# Designing a minibinder against an Oceanospirillales DUF1877 family protein

A helical glutamate, met by arginines from both helices of the starting binder, stood out at this site on the target, a DUF1877 family protein from Oceanospirillales. All structures and binding effects described here were predicted by computation, not measured.

Target sequence: MDVRTRYLVASPTEIDDIVENPHQPERWPGFACLDLDLEKLVDLLALCREEALSEALIRAFEVHHQASVQGPWLIELPADLCGALQALDEAERQALADRWSRSESFAGAPWREADLAMAITHLGALAKIASERGAVLMLHQGVEGDPVVIG

Starting 70-residue minibinder: SRRQIRSVLRQALRAFFERRANSEIFPEERVEVEFRIEDEDGNEVSVIRRLMTRGQILQQIMYLVNELYR

Here is the predicted structure of the unmutated complex.
Amino acid sequence: MDVRTRYLVASPTEIDDIVENPHQPERWPGFACLDLDLEKLVDLLALCREEALSEALIRAFEVHHQASVQGPWLIELPADLCGALQALDEAERQALADRWSRSESFAGAPWREADLAMAITHLGALAKIASERGAVLMLHQGVEGDPVVIG
Amino acid sequence: SRRQIRSVLRQALRAFFERRANSEIFPEERVEVEFRIEDEDGNEVSVIRRLMTRGQILQQIMYLVNELYR
């Protein structure tokens, strides 16, 4: 089942606006894709921290809004993840993408390393924008009615 | 109660990590998960069974964490 995911730069004061306007992507710097879900981000954090996956890594992602257990969810990425992604050069992004592609969250539905390297690049760019604005990087997961076909 | 939430959270975390350790179960596969609910005296008062993917278990974990720490 494909999970709709959107990454966006926003202030915590904008939570209600994001929730009430889920289909206005131009209001917040961001990108959308399918299946770049929370578990994949938790695995990425584990790689950046050089730690085994744990409850502590899961709890590092702050929930700002949840409509129900099934979502949609609005989740803040940890500041140290954002900082790590901003600091990578291209070779480091490729190496991280290679390691990330082998994470358990991709079992059964592998992504191409090039697509993961692109995701890392986009997340790092958004993290930089968030830092410049004193904002945070958020994952909006499970929004109903989003178009599935996004390039 | 907070005690029940912590108990179910521990069960959900166990289920999540056990699923990840089992190479024969893919993340999108729906497998039955059981949550045992106890009262304040530790007596089992109900058992909830759900067919869940690994992503749905993680969503349940996030919901319970939010309930404990909101």

That glutamate was target Glu39, and its partners were binder Arg20 and Arg54. Below, target residues are marked as such, and all others belong to the binder. Each round mutated the baseline, the best design up to that point.

## Round 1: Leu9Asn+Arg20Tyr+Leu58Met

In helix 1, Leu9 grazed target Glu55, and Arg20 formed salt bridges with target Glu39 and Asp43. In helix 2, Leu58 lay against target Leu38, Glu39 and Ile58. The variant greatly underperformed the baseline in silico and gave no reliable pose. Removing a positive charge beside acidic residues was a plausible cause, though not an isolated one.

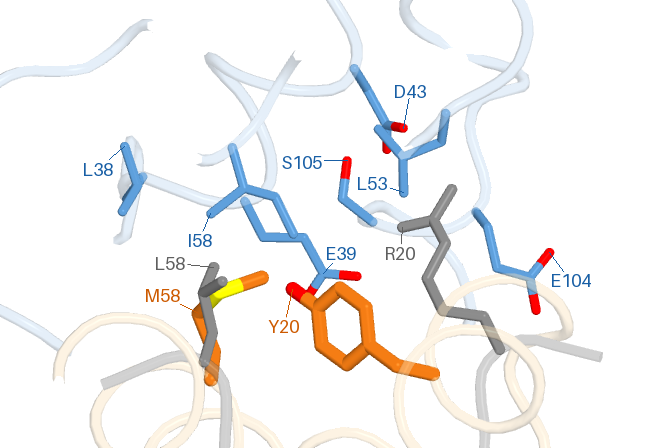
Arg20Tyr+Leu58Met overlaid on the baseline pose near target Glu39, Asp43 and Ile58, with old side chains gray, new ones orange and target residues blue. Only one of the repeated predictions is pictured each time, with dashes for its possible hydrogen bonds; a bond that most other predictions lack is treated as absent in the text.

## Round 2: Gly55Asn+Val65Tyr

In helix 2, Gly55 had no lasting contact, while Val65 rested on target Arg59. This pair outperformed the baseline in silico and was carried forward. Tyr65 kept that packing and hydrogen-bonded to target Glu55, while Asn55 brushed target Met1, Val3, Asp37 and Gln141. Longer reach at either position may have helped.

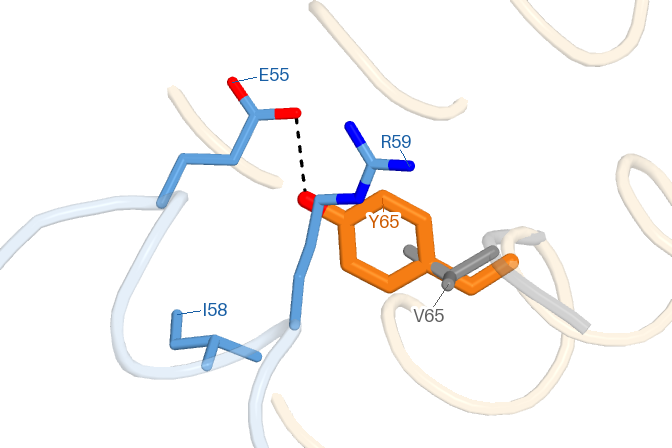
Val65Tyr beside target Glu55, Ile58 and Arg59.

## Round 3: Phe16Tyr+Phe26Trp+Glu28Asp

Phe16 in helix 1 touched target Glu39 and Ile58. In the following loop, Phe26 covered target Ala107 and Gly108, which Glu28 only skimmed. In silico, the variant underperformed. Tyr16 added a hydrogen bond to target Glu39 and Asp28 reached target Met1, but Trp26 lost target Ala107. A poorer loop fit may have outweighed the gains.

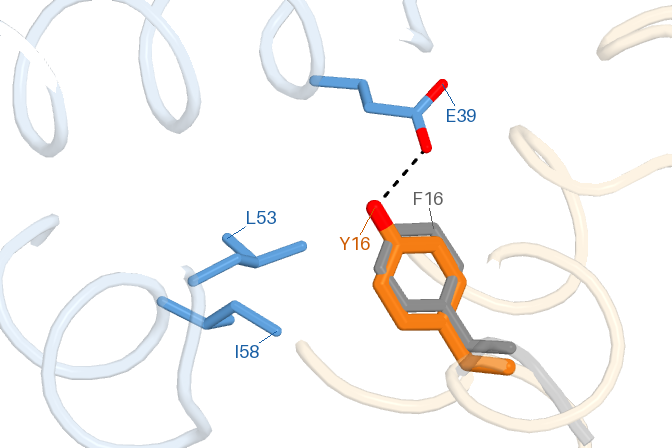
Phe16Tyr beside target Glu39, Leu53 and Ile58.

## Round 4: Arg20Ser+Tyr63Trp+Asn66Arg

Arg20 paired with target Glu39 and Asp43. In helix 2, Tyr63 lay on target Gln66, Val69 and Trp73, and Asn66 grazed target Val63 and Gln66. The combination underperformed severely in silico and could not be placed with confidence. As in round 1, suspicion fell on losing Arg20, although the bulkier helix 2 residues could also have interfered.

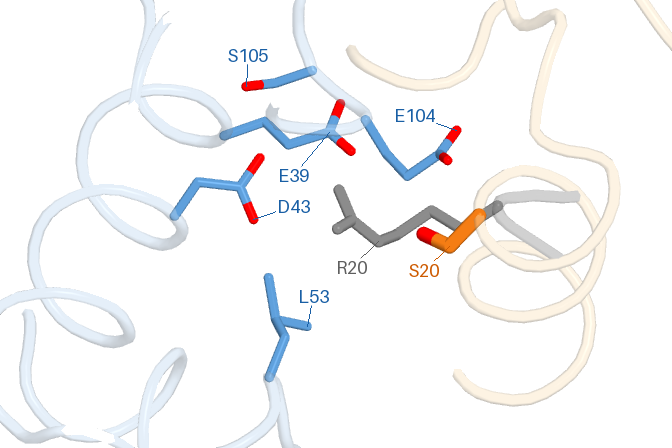
Arg20Ser overlaid on the baseline pose near target Glu39 and Asp43.

## Round 5: Tyr65His

Tyr65 hydrogen-bonded to target Glu55 and leaned on target Glu55 and Arg59. Histidine roughly matched the baseline in silico, so tyrosine stayed. His65 retained the hydrogen bond and the contact with target Arg59, suggesting that a smaller polar ring could do similar work.

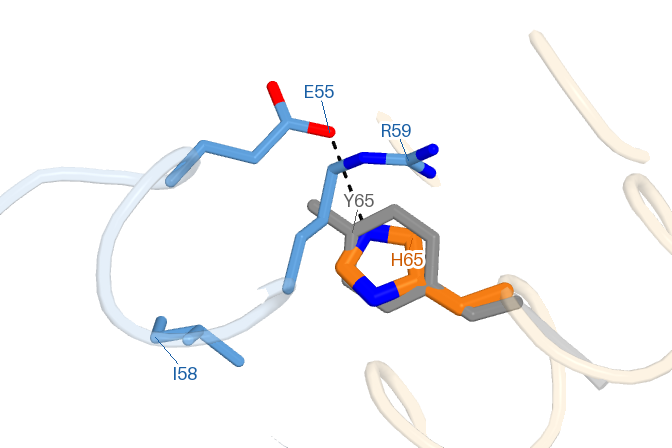
Tyr65His beside target Glu55 and Arg59.

## Round 6: Tyr63Phe

Tyr63 sat against target Gln66, Val69 and Trp73. Removing its hydroxyl made little difference in silico, and the baseline stood. Phe63 touched the same residues, so the ring seemed to supply the useful contact.

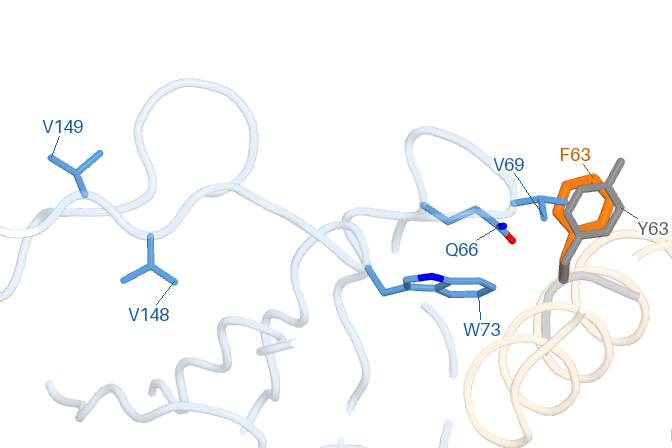
Tyr63Phe beside target Gln66, Val69 and Trp73.

## Round 7: Leu13Phe

Leu13 in helix 1 rested against target Glu55. Phenylalanine underperformed it in silico. The ring also reached target Ile58, but Tyr65 lost its hold on target Glu55, and Tyr69 its packing against target Arg59. The extra bulk probably crowded neighboring contacts.

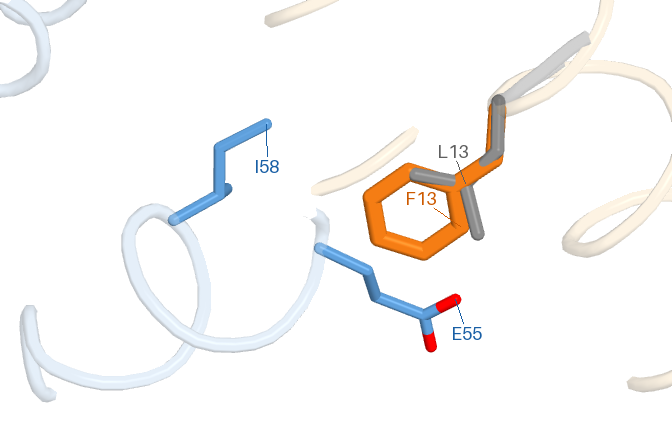
Leu13Phe beside target Glu55 and Ile58.

## Round 8: Ile5Ala+Glu29Met+Gln59Gly

Ile5 in helix 1 and loop residue Glu29 had no stable target contacts, while Gln59 in helix 2 skimmed target Trp73, Gln141, Gly142 and Glu144. The variant outperformed the baseline in silico and replaced it. Gly59 grazed target Trp73, Ala5 grazed target Ile150, and Met29 stayed unengaged. Elsewhere, Pro27 reached target Ser105 and Arg70 formed a salt bridge with target Glu62. Trimming position 59 may have let the binder settle better, but no mutation was tested alone.

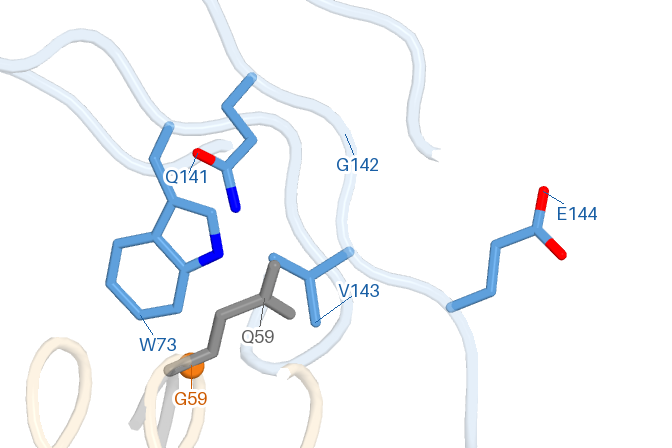
Gln59Gly beside target Trp73, Gln141 and Glu144.

## Round 9: Pro27Gly+Met62Gln+Tyr63Phe

Loop residue Pro27 touched target Ser105 and Ala107, Met62 in helix 2 met target Leu38 and Val63, and Tyr63 met target Gln66 and Val69. The design underperformed by a wide margin in silico, leaving its pose uncertain. Since Tyr63Phe had been tolerated earlier, likelier causes were a loop loosened by glycine or a polar glutamine facing hydrophobic residues.

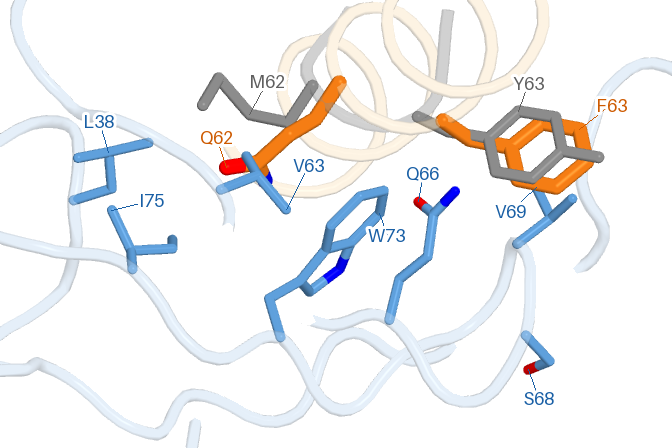
Met62Gln+Tyr63Phe overlaid on the baseline pose near target Leu38, Val63 and Gln66.

## Round 10: Gln56Glu+Tyr65Trp

Gln56 in helix 2 touched target Glu144, and Tyr65 engaged target Glu55 and Arg59. The pair came out about level in silico and was not adopted. Glu56 only brushed target Val69. Trp65 lacked tyrosine's hydrogen bond but spread across target Glu55, Ile58 and Arg59, and this broader packing may have compensated.

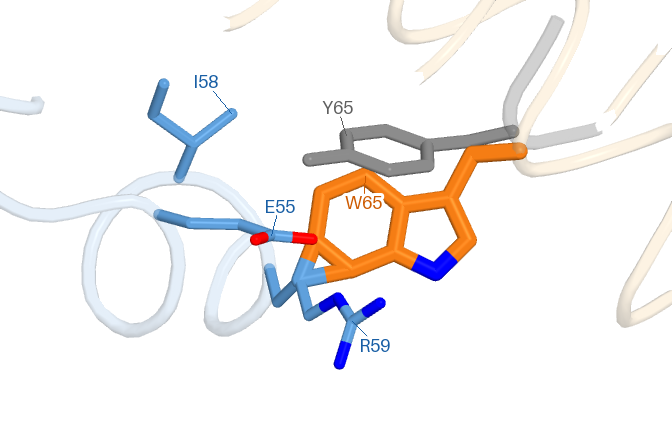
Tyr65Trp beside target Glu55, Ile58 and Arg59.

## Round 11: Phe35Met+Leu58Arg+Gln60Ser

Phe35 in strand 1 touched target Val148, whose backbone hydrogen-bonded to Gln60 in helix 2. Leu58 nestled against target Leu38, Glu39 and Ile58. In silico, the variant heavily underperformed, and no dependable pose emerged. Arginine may have suited that partly hydrophobic patch poorly despite the nearby acid, though the other mutations could share the blame.

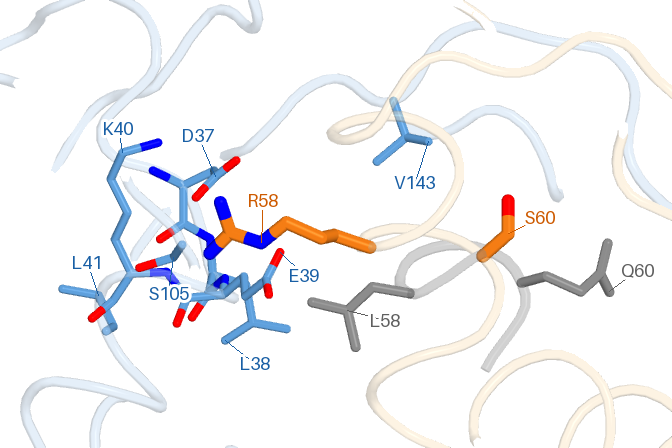
Leu58Arg+Gln60Ser overlaid on the baseline pose near target Leu38 and Glu39.

## Round 12: Pro27Phe

Pro27 lay against target Ser105 and Ala107. This single mutation greatly underperformed in silico. Phe27 met target Gly108 instead, while Phe26 lost target Ala107 and Gly108. The large ring apparently displaced its neighbor, and a new hydrogen bond from Ser23 to target Glu104 did not make up the loss.

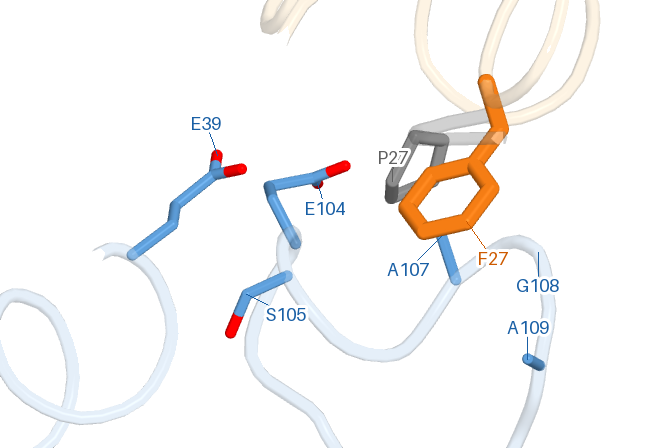
Pro27Phe beside target Ser105, Ala107 and Gly108.

## Round 13: Phe26Arg+Gly59Gln

Phe26 covered target Ala107 and Gly108, and Gly59 lightly met target Trp73. The baseline outperformed this pair in silico. Arg26 found no lasting partner, the restored Gln59 made only glancing contacts, and Pro27 lost target Ser105. Lost aromatic packing, renewed bulk at position 59, or both could have been responsible.

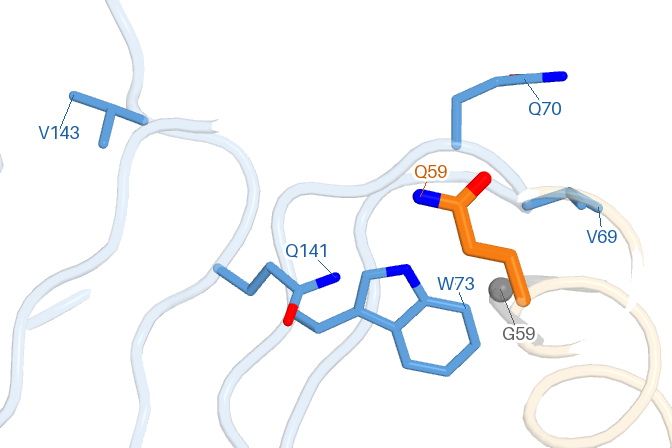
Gly59Gln beside target Val69, Gln70, Trp73 and Gln141.

## Round 14: Arg20Lys+Arg30Phe+Gln60Asn

Arg20 bridged target Glu39 and Asp43, loop residue Arg30 had no regular partner, and Gln60 contacted target Val69 and Val148. The variant underperformed sharply in silico. Lys20 kept the salt bridges, but Asn60 lost the backbone hydrogen bond to target Val148, which Phe30 only grazed. The binder shifted, and Phe26 came away from target Ala107 and Gly108. Preserving the charge at position 20 was not enough, though the contacts did not reveal which mutation caused the shift.

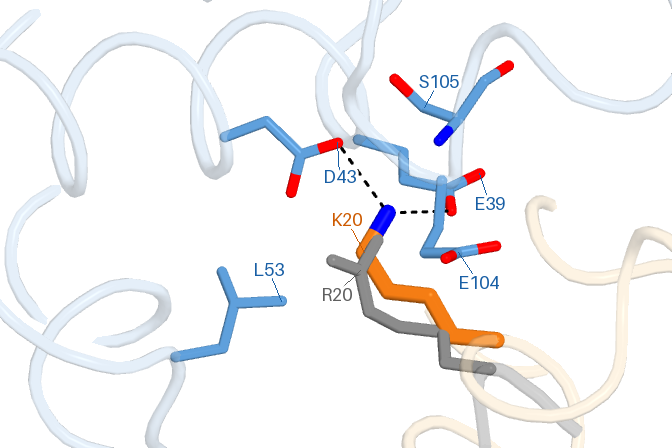
Arg20Lys beside target Glu39, Asp43, Leu53 and Glu104.

## Round 15: Phe17Ser+Gln56Asn

Phe17 in helix 1 lay across target Leu53, Ser54 and Ile58, while Gln56 touched target Glu144. Together, the mutations underperformed in silico. Ser17 made no persistent contact, and Asn56 skimmed target Val69. Losing the ring seemed the likelier cause, since position 56 had changed similarly in round 10 without a net cost.

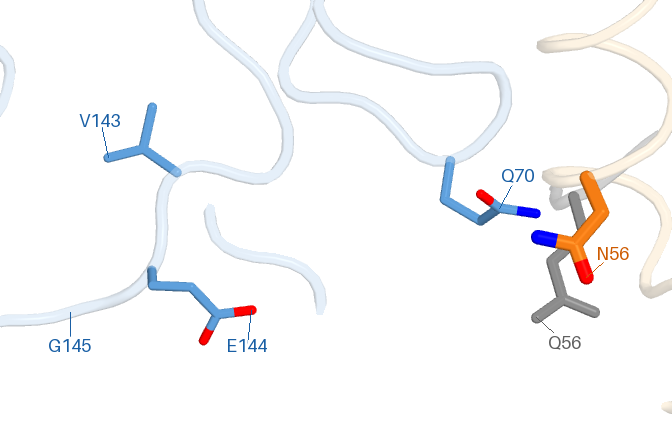
Gln56Asn beside target Gln70 and Glu144.

## Round 16: Pro27Asn

Pro27 rested on target Ser105 and Ala107. Asparagine outperformed it in silico and entered the baseline. Asn27 stayed against target Ser105 and hydrogen-bonded to target Glu39, while Leu51 and Gln56 gained hydrogen bonds to target Gln70. The compact amide probably fitted where phenylalanine had not, offering a donor that proline lacked.

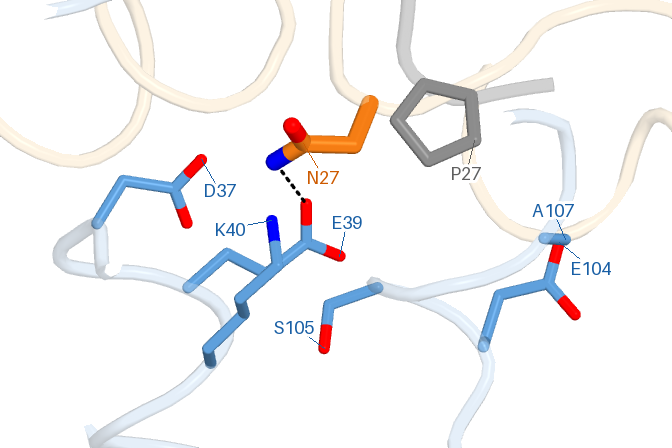
Pro27Asn beside target Glu39, Ser105 and Ala107.

## Round 17: Tyr63Thr

Tyr63 now leaned on target Val63 and Gln66. With threonine, the design underperformed substantially in silico. Thr63 hydrogen-bonded to target Gln66 but lost target Val63. The bonds to target Gln70 also disappeared, as did the contact between Asn27 and target Ser105. Given that phenylalanine had been tolerated, the ring probably helped seat the whole binder.

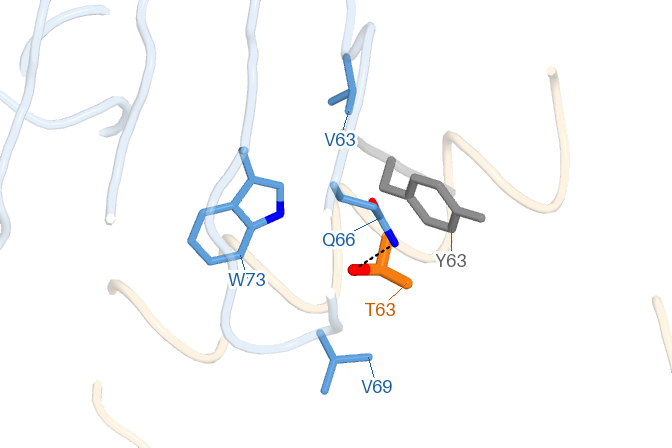
Tyr63Thr beside target Val63 and Gln66.

## Ile5Ala+Pro27Asn+Glu29Met+Gly55Asn+Gln59Gly+Val65Tyr

The best design combined the mutations of rounds 2, 8 and 16. It far outperformed the start in silico, with a confidently predicted interface.

Final sequence: SRRQARSVLRQALRAFFERRANSEIFNEMRVEVEFRIEDEDGNEVSVIRRLMTRNQILGQIMYLYNELYR

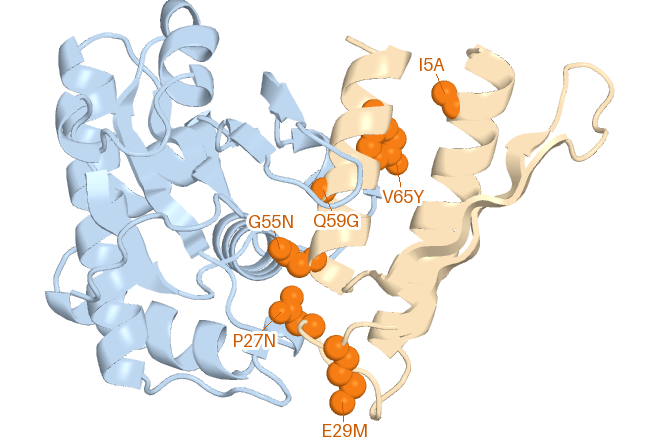
The final complex, with the target pale blue, the binder pale orange and side chains that differ from the start as orange spheres.

## What the predictions favored

Around target Glu39, the predictions favored positive charges and hydrogen-bond donors: Arg20, which also paired with target Asp43, along with Arg54 and a compact Asn27. Nearby, Asn55 bonded to the backbone of target Leu38 and Glu39.

Hydrophobic Phe16, Phe17, Leu58 and Met62 covered the patch formed by target Leu38, Leu53, Ile58 and Phe61, and Phe26 covered target Ala107 and Gly108, although these binder positions were only mutated in combinations. A ring was preferred at position 63, several rings served at 65, and glycine at 59 accompanied the better designs.

The clearest things to avoid were bulky rings at positions 13 and 27 and a small polar residue at 63. More tentatively, the predictions disfavored removing the charge at 20 or placing polar side chains at 17, 26, 58 or 62. An added hydrogen bond was favored only when the surrounding packing largely survived.